Interviewer: The target is a J domain-containing protein from Desulfobacca acetoxidans.

Target sequence: MPWFECIDCGEEFWREEDERWKVRCYDCWRARKEAEQAEKQWEASELRRLQEEVKRLYQTIGAHQTIIEGLRYHLTFLIFAAHPDRNGDDPRATEATKWLLEARDLLKGGTV

Starting minibinder: SEEERERLIERLVERLVEFSGGKLSEEEKEEFRQFFRVIASVASSPAQLYFLLAIADKIAMAYIPIREIRESQ

Modelled complex:
Amino acid sequence: MPWFECIDCGEEFWREEDERWKVRCYDCWRARKEAEQAEKQWEASELRRLQEEVKRLYQTIGAHQTIIEGLRYHLTFLIFAAHPDRNGDDPRATEATKWLLEARDLLKGGTV
Amino acid sequence: SEEERERLIERLVERLVEFSGGKLSEEEKEEFRQFFRVIASVASSPAQLYFLLAIADKIAMAYIPIREIRESQ
């Protein structure tokens, strides 16, 4: 009855003639299965780590967008209140409005 | 880094003091430091930090002439 050579270590092992899928001795087959399982566990752990990183990035983007929207909304009221029309055409109101319009323009052009 | 953020904030406050002609109280300086810190706290990259602080700086610069109007009334 035939003994066959392990493809990994070269040691002789016994199998049935028609069991052609058995190319490894039991020890090498087991070591390969353990390595495959360890690789799958590492892949799952890495996926969880990446998923948590993506979650943190979305939370940061959400906070950034909230600040930008709040600034844009309040700038409208600040420009209205500081405008020369409500401050007797004071040149200082013109200067303040200039700064606020520059801030608004930065917000409009500041898509990242 | 946090140290770089604080140095940027101090430079911005010093610029406001210079623009005001030295007329910012210590209380007003601290209020601007806190304003800049809150805005900077949401930045996740140097590009976002500079962008947000540039906007905050424009708003802070507008405060000087508005305060002068109120004081003249």

All structures and binding outcomes here are computed predictions, not laboratory measurements.

The first mutant is P65M, in the binder's third helix. What does it do to the interaction?

Designer: The starting design has no reliable pose, so P65 has no partners to name. Methionine is predicted to loosen the interaction. The mutant cannot be placed reliably either, leaving the loss unexplained.

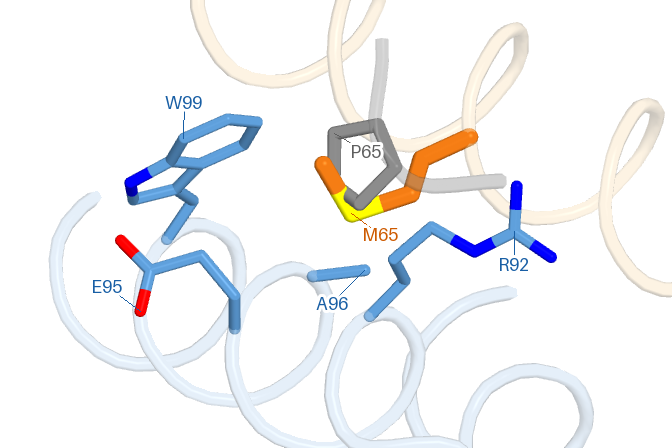
P65M with target R92, E95, A96 and W99, showing the old side chain in gray, the new in orange and target residues in blue. Here and below, any dashes link polar atoms that lie close in one sampled model; the discussion ignores those that don't recur across predictions.

Interviewer: How would you describe the impact of P65A at the same site?

Designer: Negative, most likely. The pose stays uncertain. Alanine usually suits a helix better than proline, but that is apparently not enough.

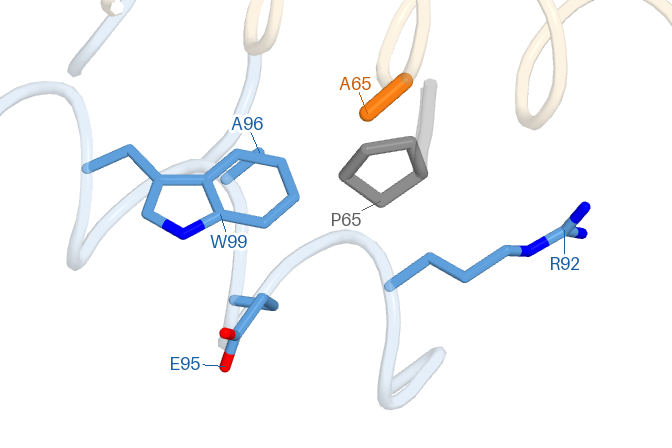
P65A with target R92, E95, A96 and W99.

Interviewer: Evaluate K58V, which replaces a helix 3 lysine whose partners are also unknown.

Designer: It probably underperforms the starting design. Again, no dependable pose emerges to suggest why.

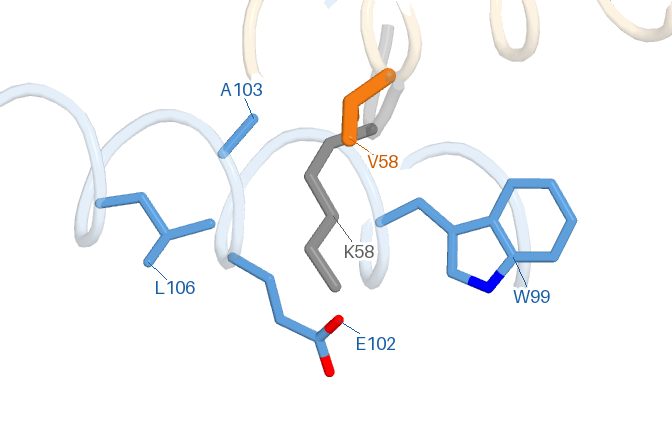
K58V with target W99, E102, A103 and L106.

Interviewer: F51A removes an aromatic ring from that still unplaced helix. Does it gain or lose affinity?

Designer: It gains a great deal of predicted affinity and becomes the parent, the design that subsequent mutants build on. The binder now docks convincingly, with A51 just grazing target T111 and V112. I infer that the ring leaves too little room for the target's C-terminal tail.

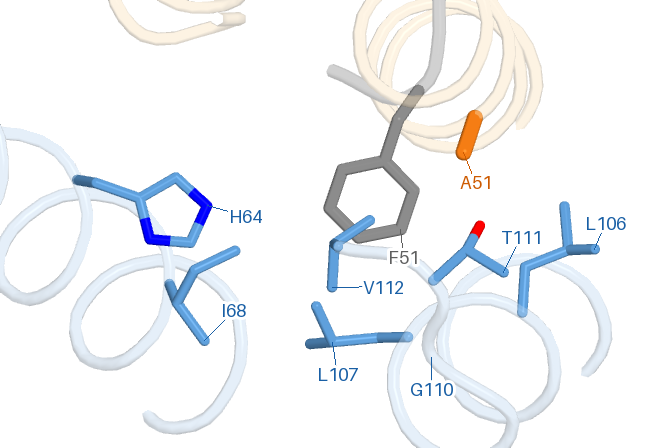
F51A with target H64, L106, L107, T111 and V112.

Interviewer: Binder M61, in helix 3, rests on target W99. Characterise the outcome of M61K.

Designer: Improved binding is predicted, so K61 joins A51 in the parent. Lysine still lies against W99, while binder F19 now reaches that ring and binder Q48 meets target V112. Lysine may suit the site because its hydrocarbon stem can cover tryptophan while its charged tip stays near water.

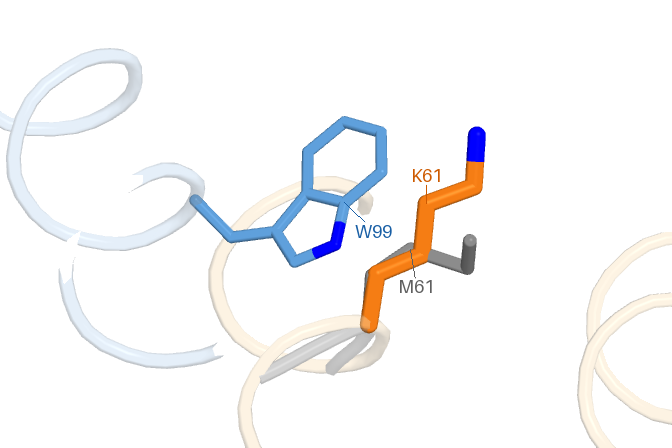
M61K with target W99.

Interviewer: In helix 3, I59 touches target L75 and E68 touches target R92. Would I59S/E68F help or hurt the binder?

Designer: It is predicted to hurt it badly, and the binder loses its defined pose. Serine may give up a hydrophobic contact, and phenylalanine removes a negative charge near arginine, but their effects cannot be separated.

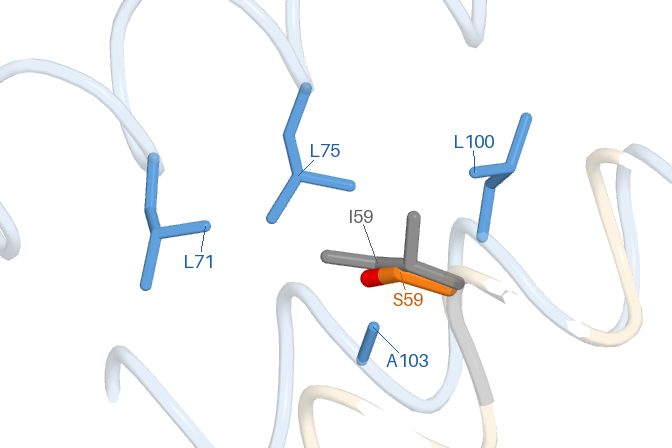
I59S overlaid on the parent's pose, with target L71, L75, L100 and A103.

Interviewer: I69, late in helix 3, sits against target D90, R92 and A93. Say what I69Y does to the interaction.

Designer: It is expected to loosen it greatly. No trustworthy pose remains. Perhaps tyrosine is too large for this niche, where a target loop meets a helix.

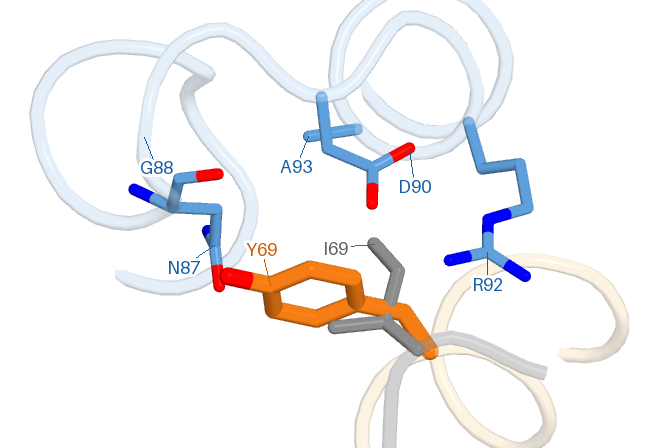
I69Y overlaid on the parent's pose, with target N87, D90, R92 and A93.

Interviewer: A62, midway along helix 3, nestles against target A96 and L100. What is the impact of A62N?

Designer: Strongly negative, most likely, and the docking becomes uncertain. The helices seem to approach too closely here for a larger, polar side chain.

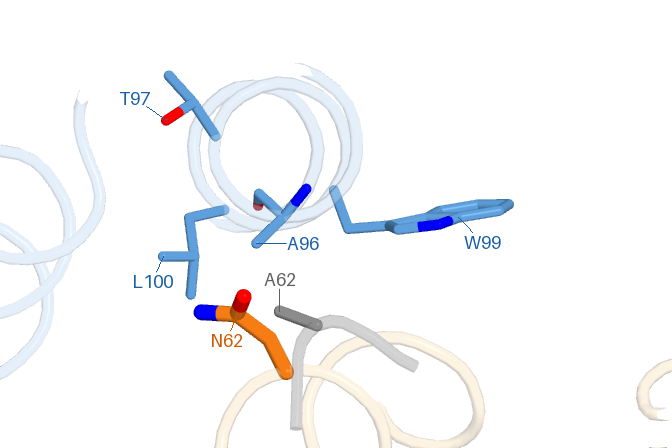
A62N overlaid on the parent's pose, with target A96, T97, W99 and L100.

Interviewer: The parent's A51 contacts target T111. How does A51M compare?

Designer: It probably underperforms the parent by a wide margin. Methionine meets target G110 and V112 instead. Binder Q48 loses its packing and backbone hydrogen bond with V112, and binder I39 leaves target L71. As with phenylalanine, bulk here appears to disturb the fit against the tail.

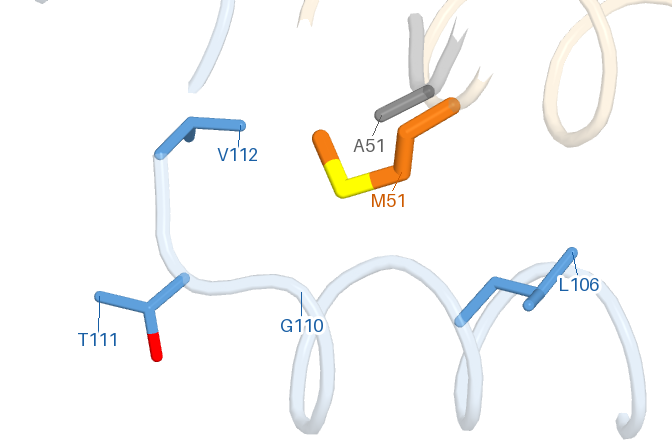
A51M with target L106, G110, T111 and V112.

Interviewer: V38, in helix 2, only brushes target I67, while binder P65 lies on target R92, E95 and A96. Does V38Q/P65L gain or lose affinity?

Designer: It gains predicted affinity, and both substitutions enter the parent. Q38 settles against I67, and L65 keeps proline's partners. Binder I66 picks up target L78 and A81, and binder I69 reaches target N87, although binder F19, Q48 and E68 lose packing contacts.

Glutamine's reach may help, as may a more regular helix with leucine, but neither can take the credit alone. Methionine and alanine at 65 both set the starting design back, so removing proline is no guarantee.

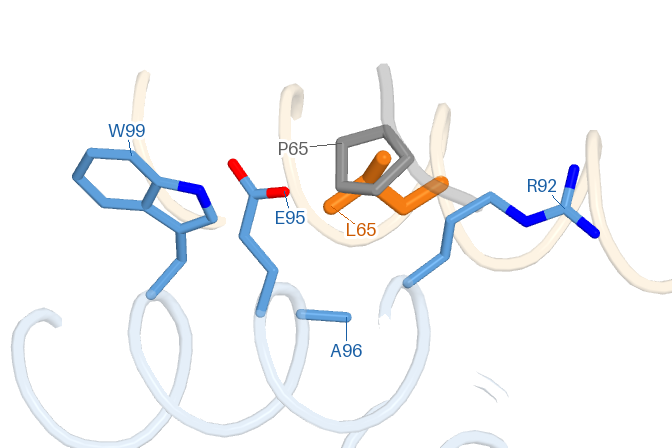
P65L with target R92, E95, A96 and W99.

Interviewer: Binder I66 now sits among target L78, A81, A82 and A96. Characterise the outcome of I66Q.

Designer: Severely impaired binding is predicted, with no settled pose. Those neighbours are all nonpolar, so an amide would probably shed water without finding hydrogen bonds in return.

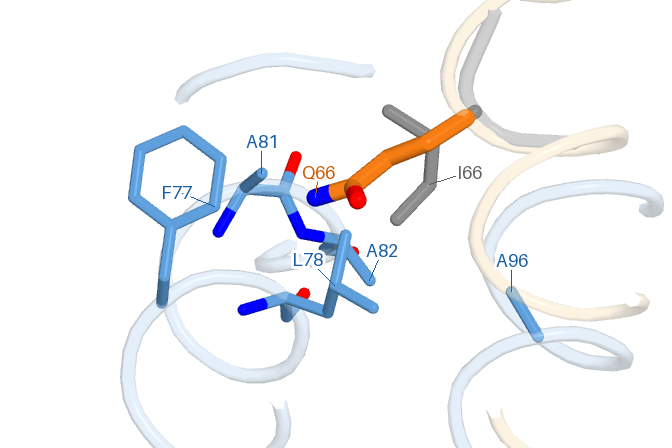
I66Q overlaid on the parent's pose, with target L78, A81, A82 and A96.

Interviewer: Binder I59 leans on target L75. Would I59M strengthen or weaken the binder's hold?

Designer: Neither, as modelled, so the parent keeps isoleucine. Methionine retains L75 and adds target L71, H74 and L78, while binder I66 loses target A96. The site seems to accept another hydrophobic shape, but broader contact brings no clear benefit.

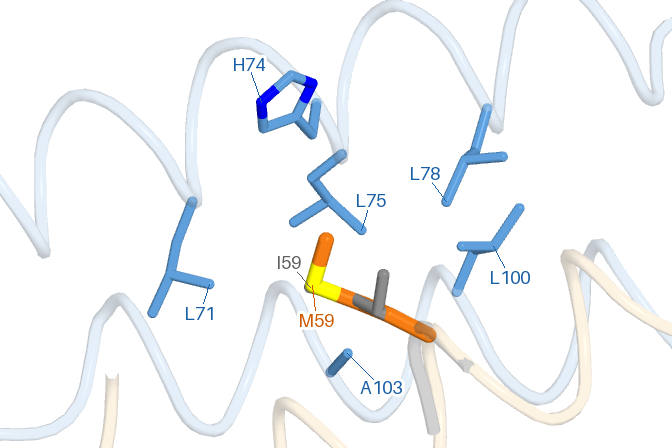
I59M with target L71, H74, L75 and L78.

Interviewer: I39, in helix 2, touches target L71. Binder K58 lies along target W99, E102, A103 and L106, forming a salt bridge with E102. What does I39R/K58M do?

Designer: It greatly loosens the predicted interaction. R39 touches target I67 and L71, and M58 keeps lysine's neighbours without the salt bridge. Some packing appears elsewhere, but binder Q38 and I66 lose contacts, and binder S72 loses its hydrogen bond to target R92. The cause could be the missing charge pair, a new charge beside nonpolar residues, or both.

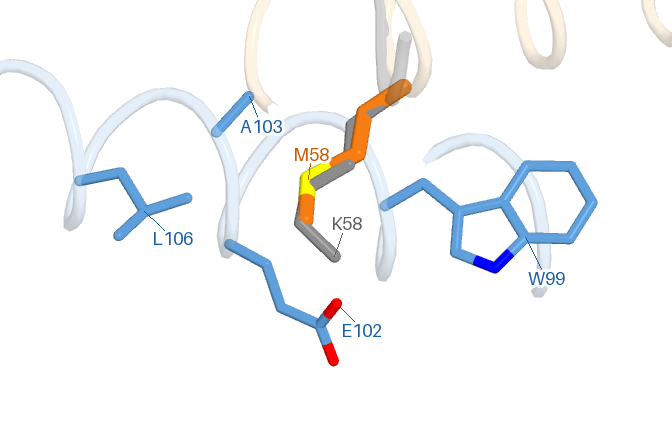
K58M with target W99, E102, A103 and L106.

Interviewer: K58E/A62T changes that same lysine and the alanine facing target A96 and L100. How would you describe its impact?

Designer: Very negative, most likely. E58 retains only target W99, T62 contacts target L78 and L100, and binder L65 slips off target E95 and A96. Glutamate may repel target E102, and branched threonine may crowd the helices, though neither effect is isolated.

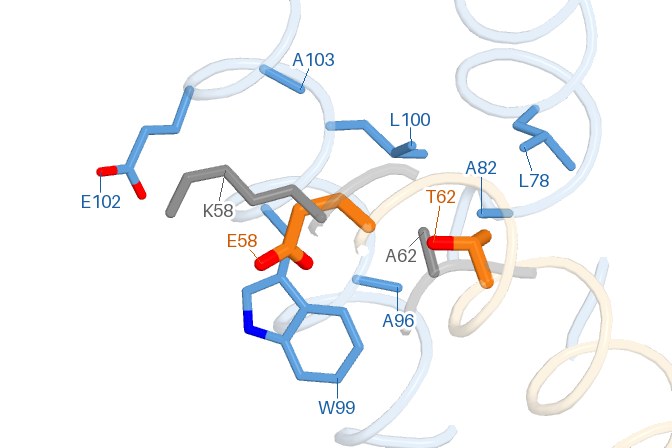
K58E/A62T with target L78, A96, W99, L100 and E102.

Interviewer: Y63, in helix 3, makes only glancing contact with target L78. Evaluate Y63D.

Designer: It probably underperforms the parent. Aspartate finds no lasting partner, and binder I66 loses target L78, A81 and A96. A charged residue with poor helix propensity may unsettle the packing nearby.

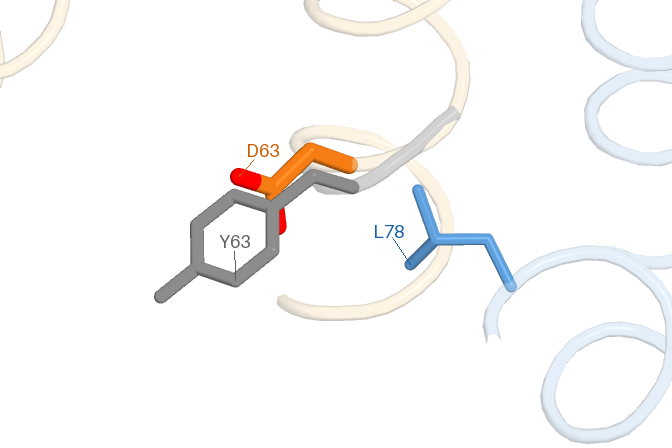
Y63D with target L78.

Interviewer: Binder I69 is tucked against target N87, D90, R92 and A93. Does I69R gain or lose affinity?

Designer: It suffers a large predicted loss and can no longer be placed reliably. Although D90 offers an opposite charge, R92 is close too. Taken with tyrosine, this suggests that the niche prefers a compact nonpolar side chain.

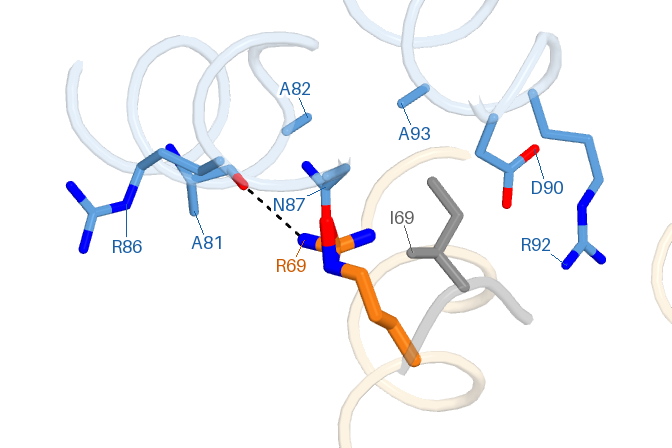
I69R with target N87, D90, R92 and A93.

Interviewer: I55, in helix 3, contacts target L106 and L107, while binder K58 pairs with target E102. Characterise I55K/K58V.

Designer: Greatly impaired binding is expected, and the pose becomes unclear. The mutant puts a charge beside leucines and removes the salt-bridging lysine. Either could be responsible.

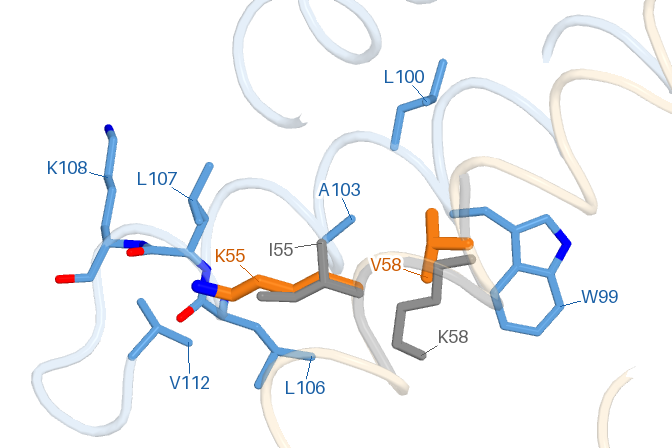
I55K/K58V overlaid on the parent's pose, with target W99, A103, L106 and L107.

Interviewer: Which design is best overall?

Designer: The one carrying V38Q/F51A/M61K/P65L, which has a confident modelled interface and is predicted to bind far better than the start.

Final sequence: SEEERERLIERLVERLVEFSGGKLSEEEKEEFRQFFRQIASVASSPAQLYALLAIADKIAKAYILIREIRESQ

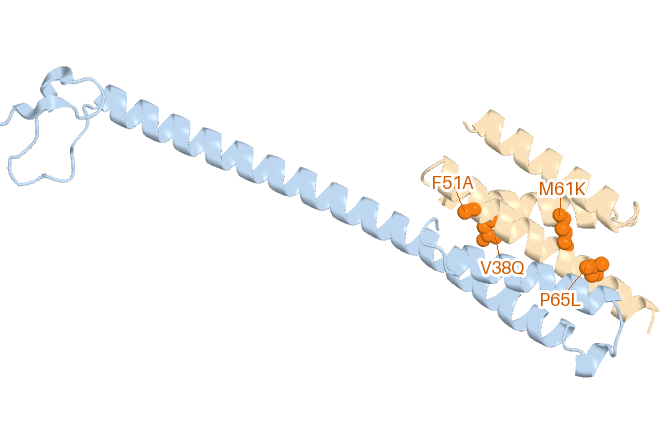
The final complex, with the target pale blue, the binder pale orange and the side chains changed by V38Q/F51A/M61K/P65L as orange spheres.

Interviewer: What does this target want from a binder?

Designer: The predictions favor a closely fitted hydrophobic face on helix 3. Binder I55 covers target L106 and L107, I59 meets target L75, I66 fills the patch around target L78 and A82, and I69 fits beside target A93. Methionine serves about as well at 59. Binder positions 51 and 62 do best as alanine, leaving room for the target's tail and its helix at A96.

Around that core, they favor binder K58 beside target E102 and K61 on target W99, with Q38 and L65 supported as a pair. Helix 2 adds nonpolar contacts from F35 and I39 to target L71, and from V42 to target I67. Modelled hydrogen bonds link binder Q48 to target H64 and V112, R70 to target A81 and N87, and S72 to target R92, though no substitution probes them directly.

The predictions argue against bulk at binder position 51, larger polar residues at 62, glutamine at 66, aspartate at 63, and tyrosine or arginine at 69. They also discourage polar or charged residues at 39, 55 and 59 and removal of the K58 salt bridge, although that evidence comes from paired substitutions.